The target is a nuclease-like protein from Actinomycetes.

Target sequence: MKTDERAWRIGADGEQAVAAQLAKLGPEWRVLHAIRVGDRGSDIDHLVIGPGGVLTVNAKHHPKASVWVGGDTFMVNGRRVPYIRNSRHEAKRAARLLTEQVGFPVTALGVIAVMGAHQGLKIKKQPEDGAVVVVQRRRISQYVRALPPRLTEREVAAIHEAARRSTTWR

Starting nanobody, numbered sequentially along the chain: QVQLVEYGGGSVQAGGYLRLSCVASGSKVSRFLMGWYRQAPGKERELVASISSKGRTYYADSVKGRFTISRDNAKNTVYLQMNSLKPEDTAVYYCAAFLYEKNGRLYWGQGTQVTVSS

Backbone model:
């Protein structure tokens, strides 16, 4: 891509949209991208570590689509997709691997960041057990900053150090 | 569901030692991150030491170098060796099991009193 087009796609580019929100969080938050989990496992788009906890954030981009969320049901154009189940599993696995590495209890929240949904987005009810939340992409930073504090600076540093090592995620 | 019972609490003079035991039933301790918490009067419960299912240990700064956590999977028991005890270590000590698969659910013992006199 040419340099001029690269520069002007930044504001509208879907690959930057979540990163731009996360960049608003300030230095007490740490963000890691594209974490490969397991030997043949999935990737975590963004791992967010800070005063409000540990979050696994994945973007789901559905331009020109209708998105509906009711408890543990996630619908895109009337078809069920397993996003909530997958996010719950990813967050549980991240929490387990981080806990094992740091040696103290770590929990994680799955965050599904919805982008697009130009034909409607309705969140009738958030996922059932509080382990996953569905958030509009543009509201991620507001949501994260509103989380009650649960980790000390020492805990954040320890979790971040563990999360940087590829061996943590195997 | 796991049940936890603490043993080994008591009174000791400053500089002394105690060994706490936490005997588990209903599940194997090897499946959990096992920990010791303490609560002094008027204070919040705090994590003192923990040991992960793979044996990685954590210690609060206030006890590092003096306390040692260990696990005996064959006896389904977790220990806290407490050396060089200080009056500020006086608290009720609780054994805890952290269930990874339940996203942070903690199971607690009933606690054992440790009193350190000067």

All structures and binding outcomes here are computational predictions, and none has been measured.

The first design makes the substitution Phe98Ile in the nanobody's CDR3, and it ranks far lower than its parent, the starting sequence. Phe98 lies against target Thr99, Pro105 and Thr107, spanning a helix and the following loop. With isoleucine there is no reliable binding pose, perhaps because a smaller, branched side chain cannot cover that surface.

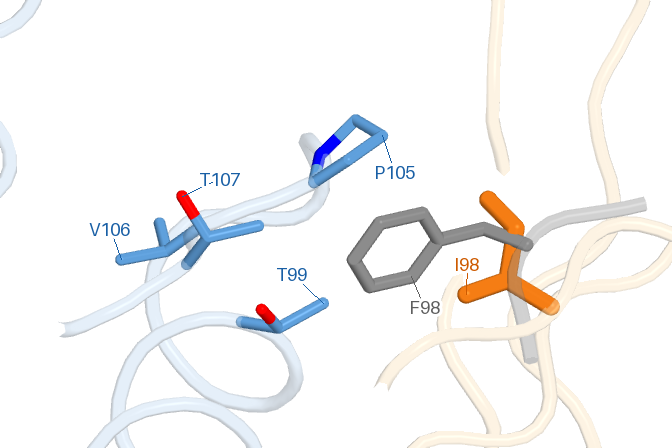
Phe98Ile beside target Thr99, Pro105 and Thr107, with the old side chain gray, the new one orange and target residues blue. Only one of the repeated predictions is pictured each time, with dashes for its possible hydrogen bonds; only those that persist from model to model count as bonds in the text.

With Ser30Arg + Phe98Thr + Glu101Asp, predicted binding is much weaker. In the parent, CDR1's Ser30 has no stable contact and CDR3's Glu101 only grazes target Lys92. Losing the Phe98 ring is therefore the likeliest reason the pose becomes uncertain, though the substitutions cannot be separated.

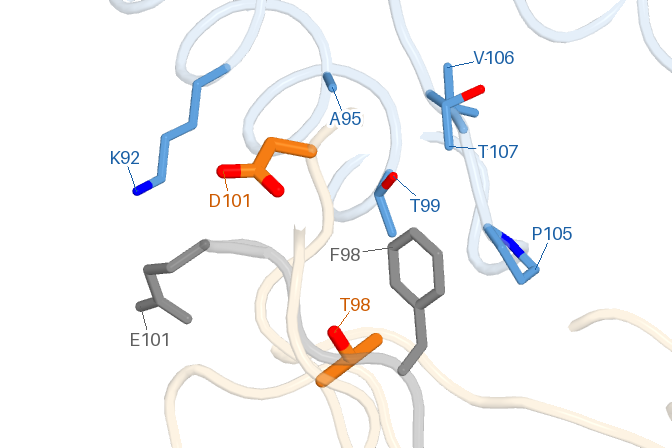
Phe98Thr and Glu101Asp near target Lys92, Thr99, Pro105 and Thr107.

Gly104His, in CDR3, ranks far lower. The glycine just brushes target Thr107, and the histidine version finds no convincing placement. There may be too little room for a ring, or the loop may need glycine's flexibility.

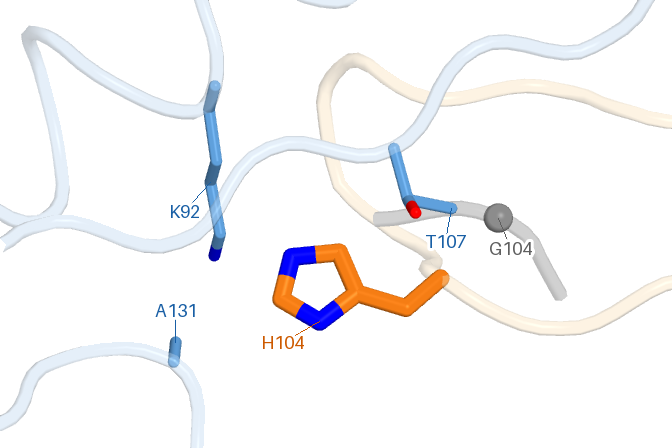
Gly104His with target Lys92, Thr107 and Ala131.

Phe32Ile + Tyr100Glu + Lys102Ser gives much stronger predicted binding and becomes the parent. Binder Tyr100 rested on target Arg96 and Thr99 and hydrogen bonded to target Glu100; the glutamate replacing it forms a salt bridge with Arg96. In CDR1, Ile32 reaches target Glu100, where phenylalanine had no lasting contact, while binder position 102 stays unengaged. Hydrogen bonds from binder Ser53 and Arg56 are lost. Charge pairing and new packing along the helix may outweigh that loss, but no single substitution can take the credit.

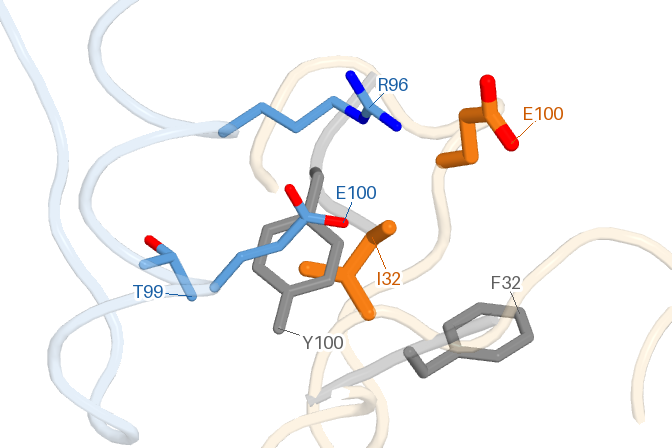
Tyr100Glu and Phe32Ile near target Arg96, Thr99 and Glu100, with the old binder overlaid on the new pose.

Leu33Val + Phe98Ile + Glu100Gly ranks far below this new parent. CDR1's Leu33 sits against target Thr99, Gly103, Phe104 and Pro105, and valine has less reach. The design also gives up the Arg96 salt bridge and the Phe98 ring, which here touches the target only lightly. Any of these could explain its lack of a dependable pose.

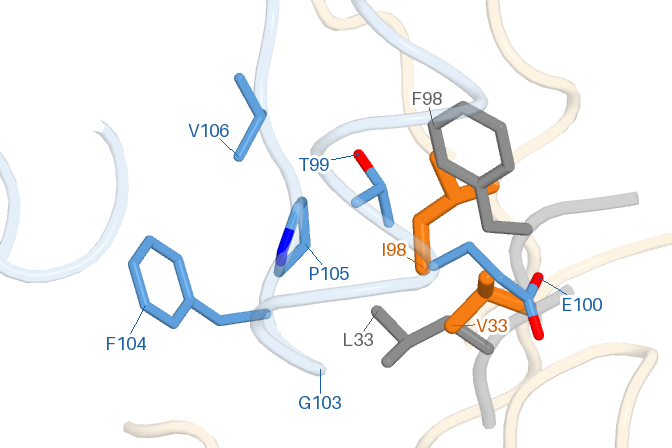
Leu33Val and Phe98Ile with target Thr99, Gly103, Phe104 and Pro105.

Predicted binding is far weaker with Ser50Asp in CDR2. Ser50 hydrogen bonds to the backbone of target Gly103, whereas the variant has no well-defined pose. Aspartate cannot donate a hydrogen bond as a hydroxyl does, and its charge is probably costly to bury against this loop.

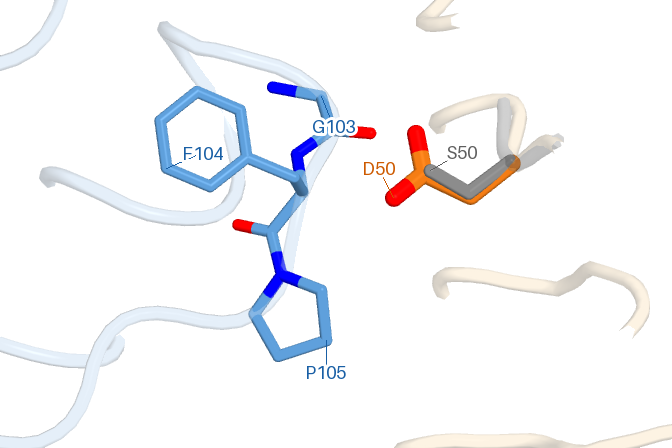
Ser50Asp overlaid on the parent's pose, beside target Gly103, Phe104 and Pro105.

Ser52Asn, also in CDR2, ranks higher and is carried forward. Serine contacted target Glu100 and hydrogen bonded to its backbone. Asparagine bonds to the backbones of both target Thr99 and Glu100 and rests against Gly103, so its longer amide seems to suit the end of the helix. Elsewhere, binder Leu47 meets target Phe104, and binder Arg56 touches Gly103 and regains its bond to the Gln101 backbone, although Leu33 loses contact with target Thr99.

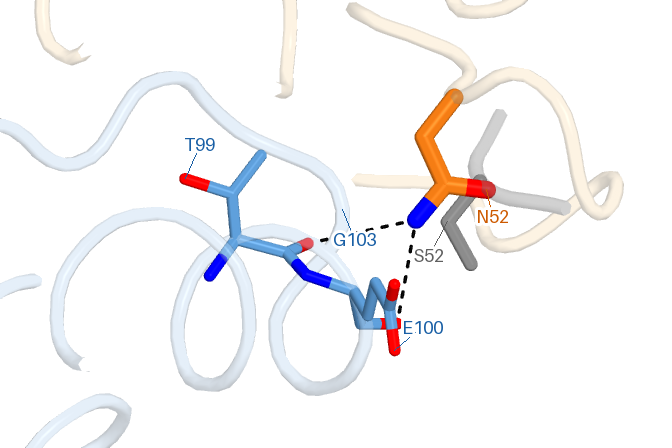
Ser52Asn with target Thr99, Glu100 and Gly103.

Phe98Thr on its own makes predicted binding much weaker. Where the ring covered target Thr99, Pro105 and Thr107, threonine scarcely reaches Pro105. Binder Glu100 gains packing against target Arg96, but binder Arg31 loses a salt bridge to target Glu100 and binder Asn103 leaves target Ala95. The ring appears to support neighboring contacts as well as making its own.

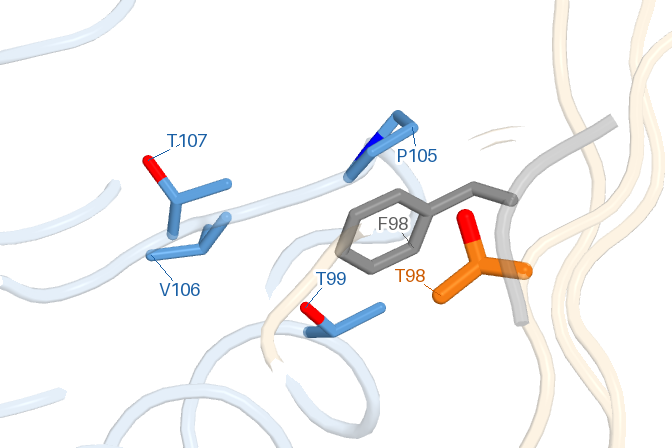
Phe98Thr facing target Thr99, Pro105, Val106 and Thr107.

The Asn52His design ranks far lower. Asparagine's bonds to the target backbone at Thr99 and Glu100 give way to an uncertain pose. Histidine can also hydrogen bond, but its ring is probably too bulky or wrongly angled for a site that accepts serine and favors asparagine.

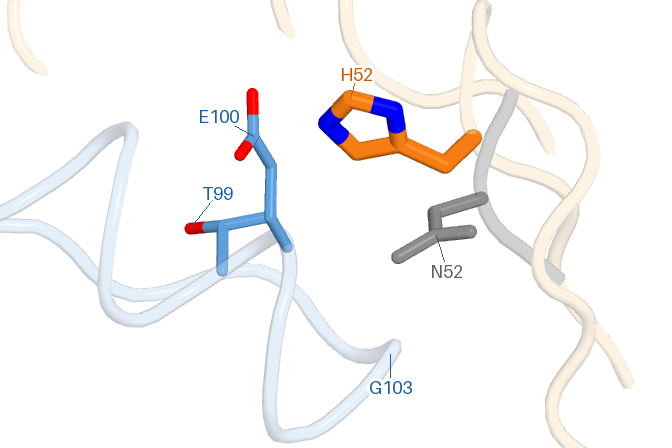
Asn52His with target Thr99, Glu100 and Gly103.

Val29Ser, in CDR1, strengthens predicted binding, making this design the parent. Neither side chain holds a contact with the target, though binder Asn103 now lies against target Thr107. The effect may be indirect, as the contacts at position 29 do not explain it.

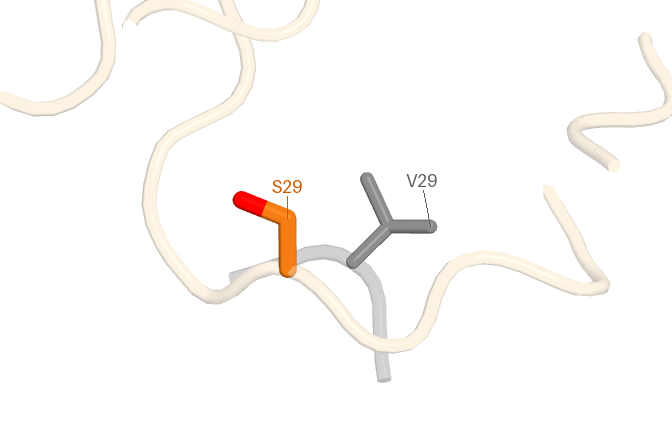
Val29Ser, with no target residue near enough to show.

Tyr59Ser + Phe98Leu + Asn103Glu ranks far lower. In the parent, CDR3's Asn103 fits against target Lys92, Ala95 and Thr107 and hydrogen bonds to the Ala108 backbone, while CDR2's Tyr59 holds target Arg154 through its main chain. The variant cannot be placed reliably. A longer, charged residue at 103 and the missing ring at 98 are both plausible causes.

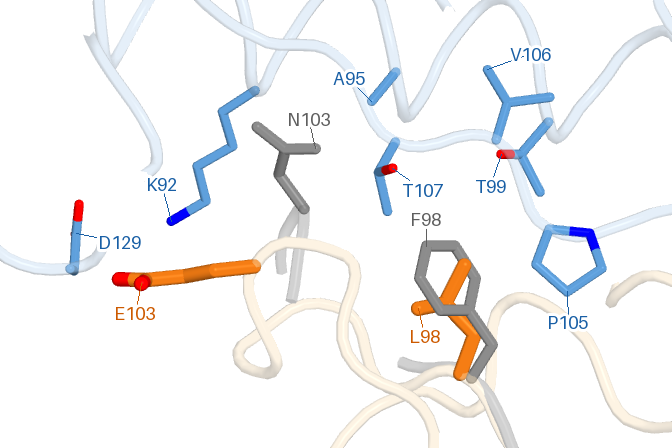
Asn103Glu and Phe98Leu overlaid on the parent's pose, near target Lys92, Ala95, Pro105 and Thr107.

For Ile51Pro + Asn52Met + Phe98Trp, predicted binding is much weaker, and no trustworthy pose emerges. Binder Ile51 only skims target Gly103, but proline could distort CDR2. Methionine cannot reproduce the hydrogen bonds of Asn52, and tryptophan may crowd the patch around target Pro105. Whether the larger ring would be tolerated alone remains open.

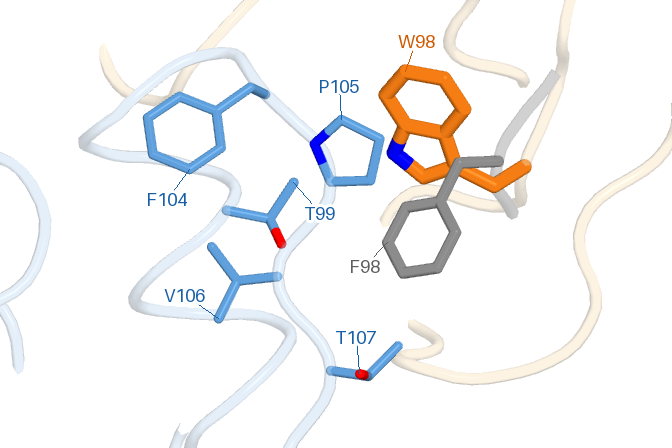
Phe98Trp overlaid on the parent's pose, near target Thr99, Pro105 and Thr107.

Arg31Phe + Leu33Val + Asn52Glu falls far below the parent in rank, with its placement unresolved. Binder Arg31 has no persistent contact in this parent, but Leu33 covers target Gly103, Phe104 and Pro105. Valine may loosen that packing, and glutamate at 52 would bring a negative charge toward backbone carbonyls that prefer a donor.

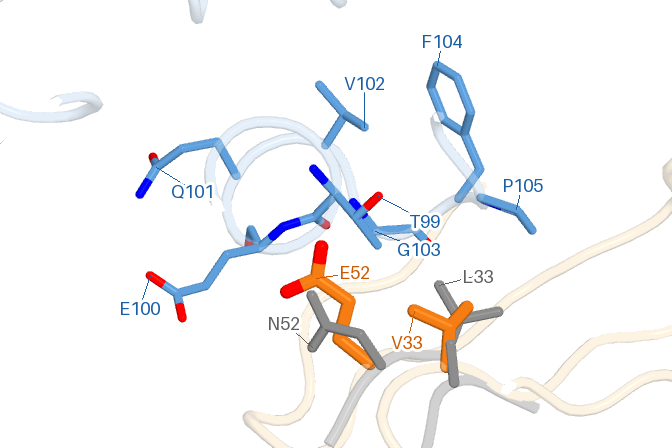
Leu33Val and Asn52Glu overlaid on the parent's pose, along target Thr99 to Pro105.

Tyr59Arg leaves predicted binding about the same, and the parent is kept. Both residues hydrogen bond to target Arg154 through their own backbone, which probably explains why the side chain matters so little.

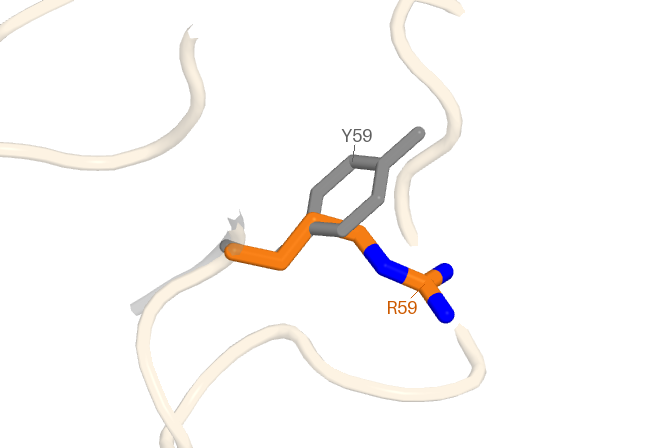
Tyr59Arg, with no target residue close enough to draw.

Glu100Phe in the nanobody ranks far lower. In this parent the glutamate only lightly touches target Arg96 and Thr99, yet replacing it leaves no credible pose. Those contacts hardly explain so large a drop. Since tyrosine supported a pose in the starting design, the lack of a polar group may matter more than the ring.

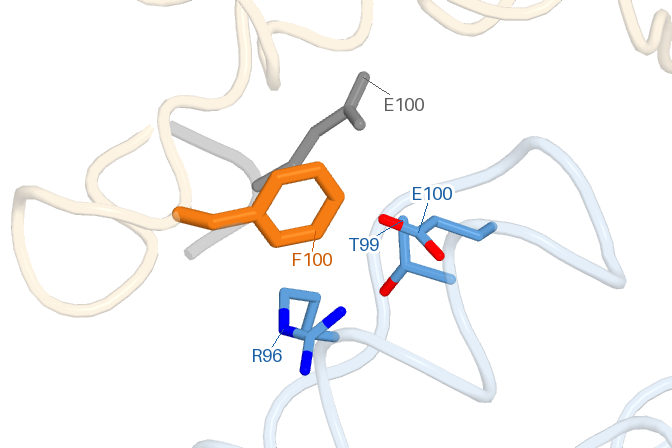
Binder Glu100Phe beside target Arg96, Thr99 and Glu100.

Tyr59Phe ranks roughly level with the parent and is not adopted. The backbone bond to target Arg154 survives without the hydroxyl, and binder Asn103 loses its contact with target Thr107 at no evident cost.

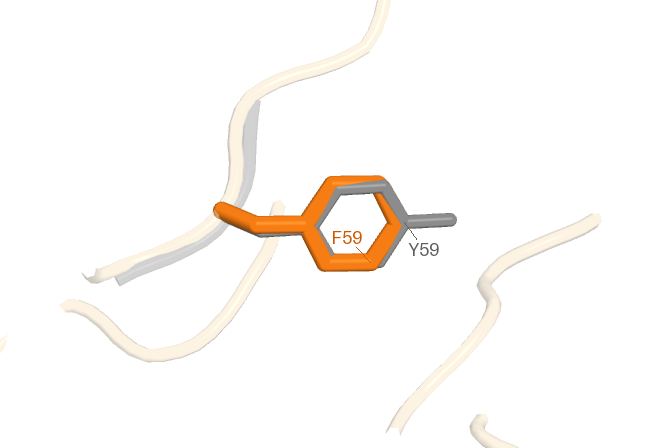
Tyr59Phe, with no target residue within drawing range.

With Phe98Ile + Glu101Asp + Ser102Thr, predicted binding is far weaker and the nanobody docks differently. Position 98 trades target Thr99, Pro105 and Thr107 for Pro148 and Arg150. Binder Glu101 leaned on target Arg96, whereas Asp101 merely grazes Thr107, and position 102 shifts its faint contact from target Lys92 to Thr107, Ala108 and Asp129. The move fits an anchoring role for Phe98, though the other substitutions may contribute.

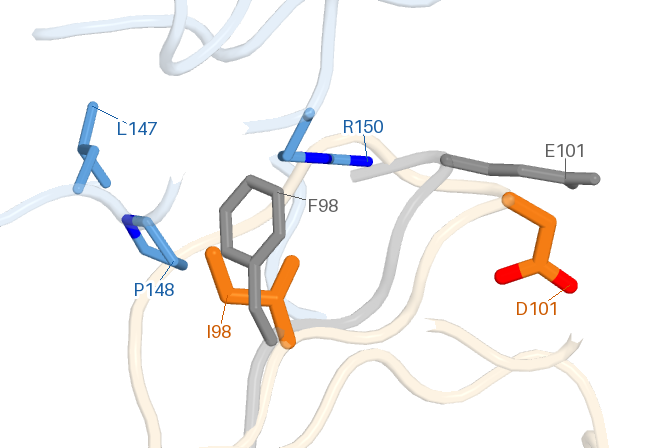
Phe98Ile and Glu101Asp with target Leu147, Pro148 and Arg150, the old binder overlaid on the new pose.

The best design overall carries Val29Ser + Phe32Ile + Ser52Asn + Tyr100Glu + Lys102Ser. It ranks far higher than the start and has a confidently predicted interface.

Final sequence: QVQLVEYGGGSVQAGGYLRLSCVASGSKSSRILMGWYRQAPGKERELVASINSKGRTYYADSVKGRFTISRDNAKNTVYLQMNSLKPEDTAVYYCAAFLEESNGRLYWGQGTQVTVSS

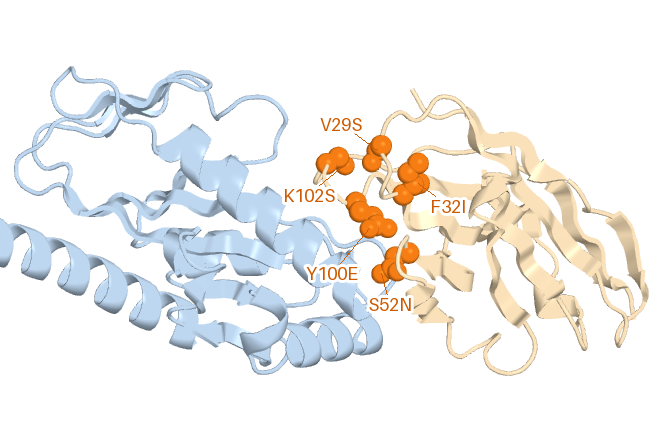
The final complex, with the target pale blue, the binder pale orange and substituted side chains as orange spheres.

The predictions favor a binder that covers the target's Gly103 to Thr107 loop with hydrophobic side chains: phenylalanine at 98, supported by leucines at 33, 47 and 106. Around them, they favor compact, neutral residues that hydrogen bond to the target backbone, namely Ser50, Asn52 and Asn103. Binder Arg56 adds another backbone bond, Lys54 pairs with target Glu100, and Tyr58, Asp61 and the backbone of position 59 hold target Arg154.

Serine is preferred to valine at binder position 29, glutamate at 100 does well in company with Ile32 and Ser102, and position 59 accepts arginine or phenylalanine. The changes to avoid, on these predictions, are a smaller side chain at 98, a negative charge at 50, a bulky ring at 52 or 104, and phenylalanine at 100.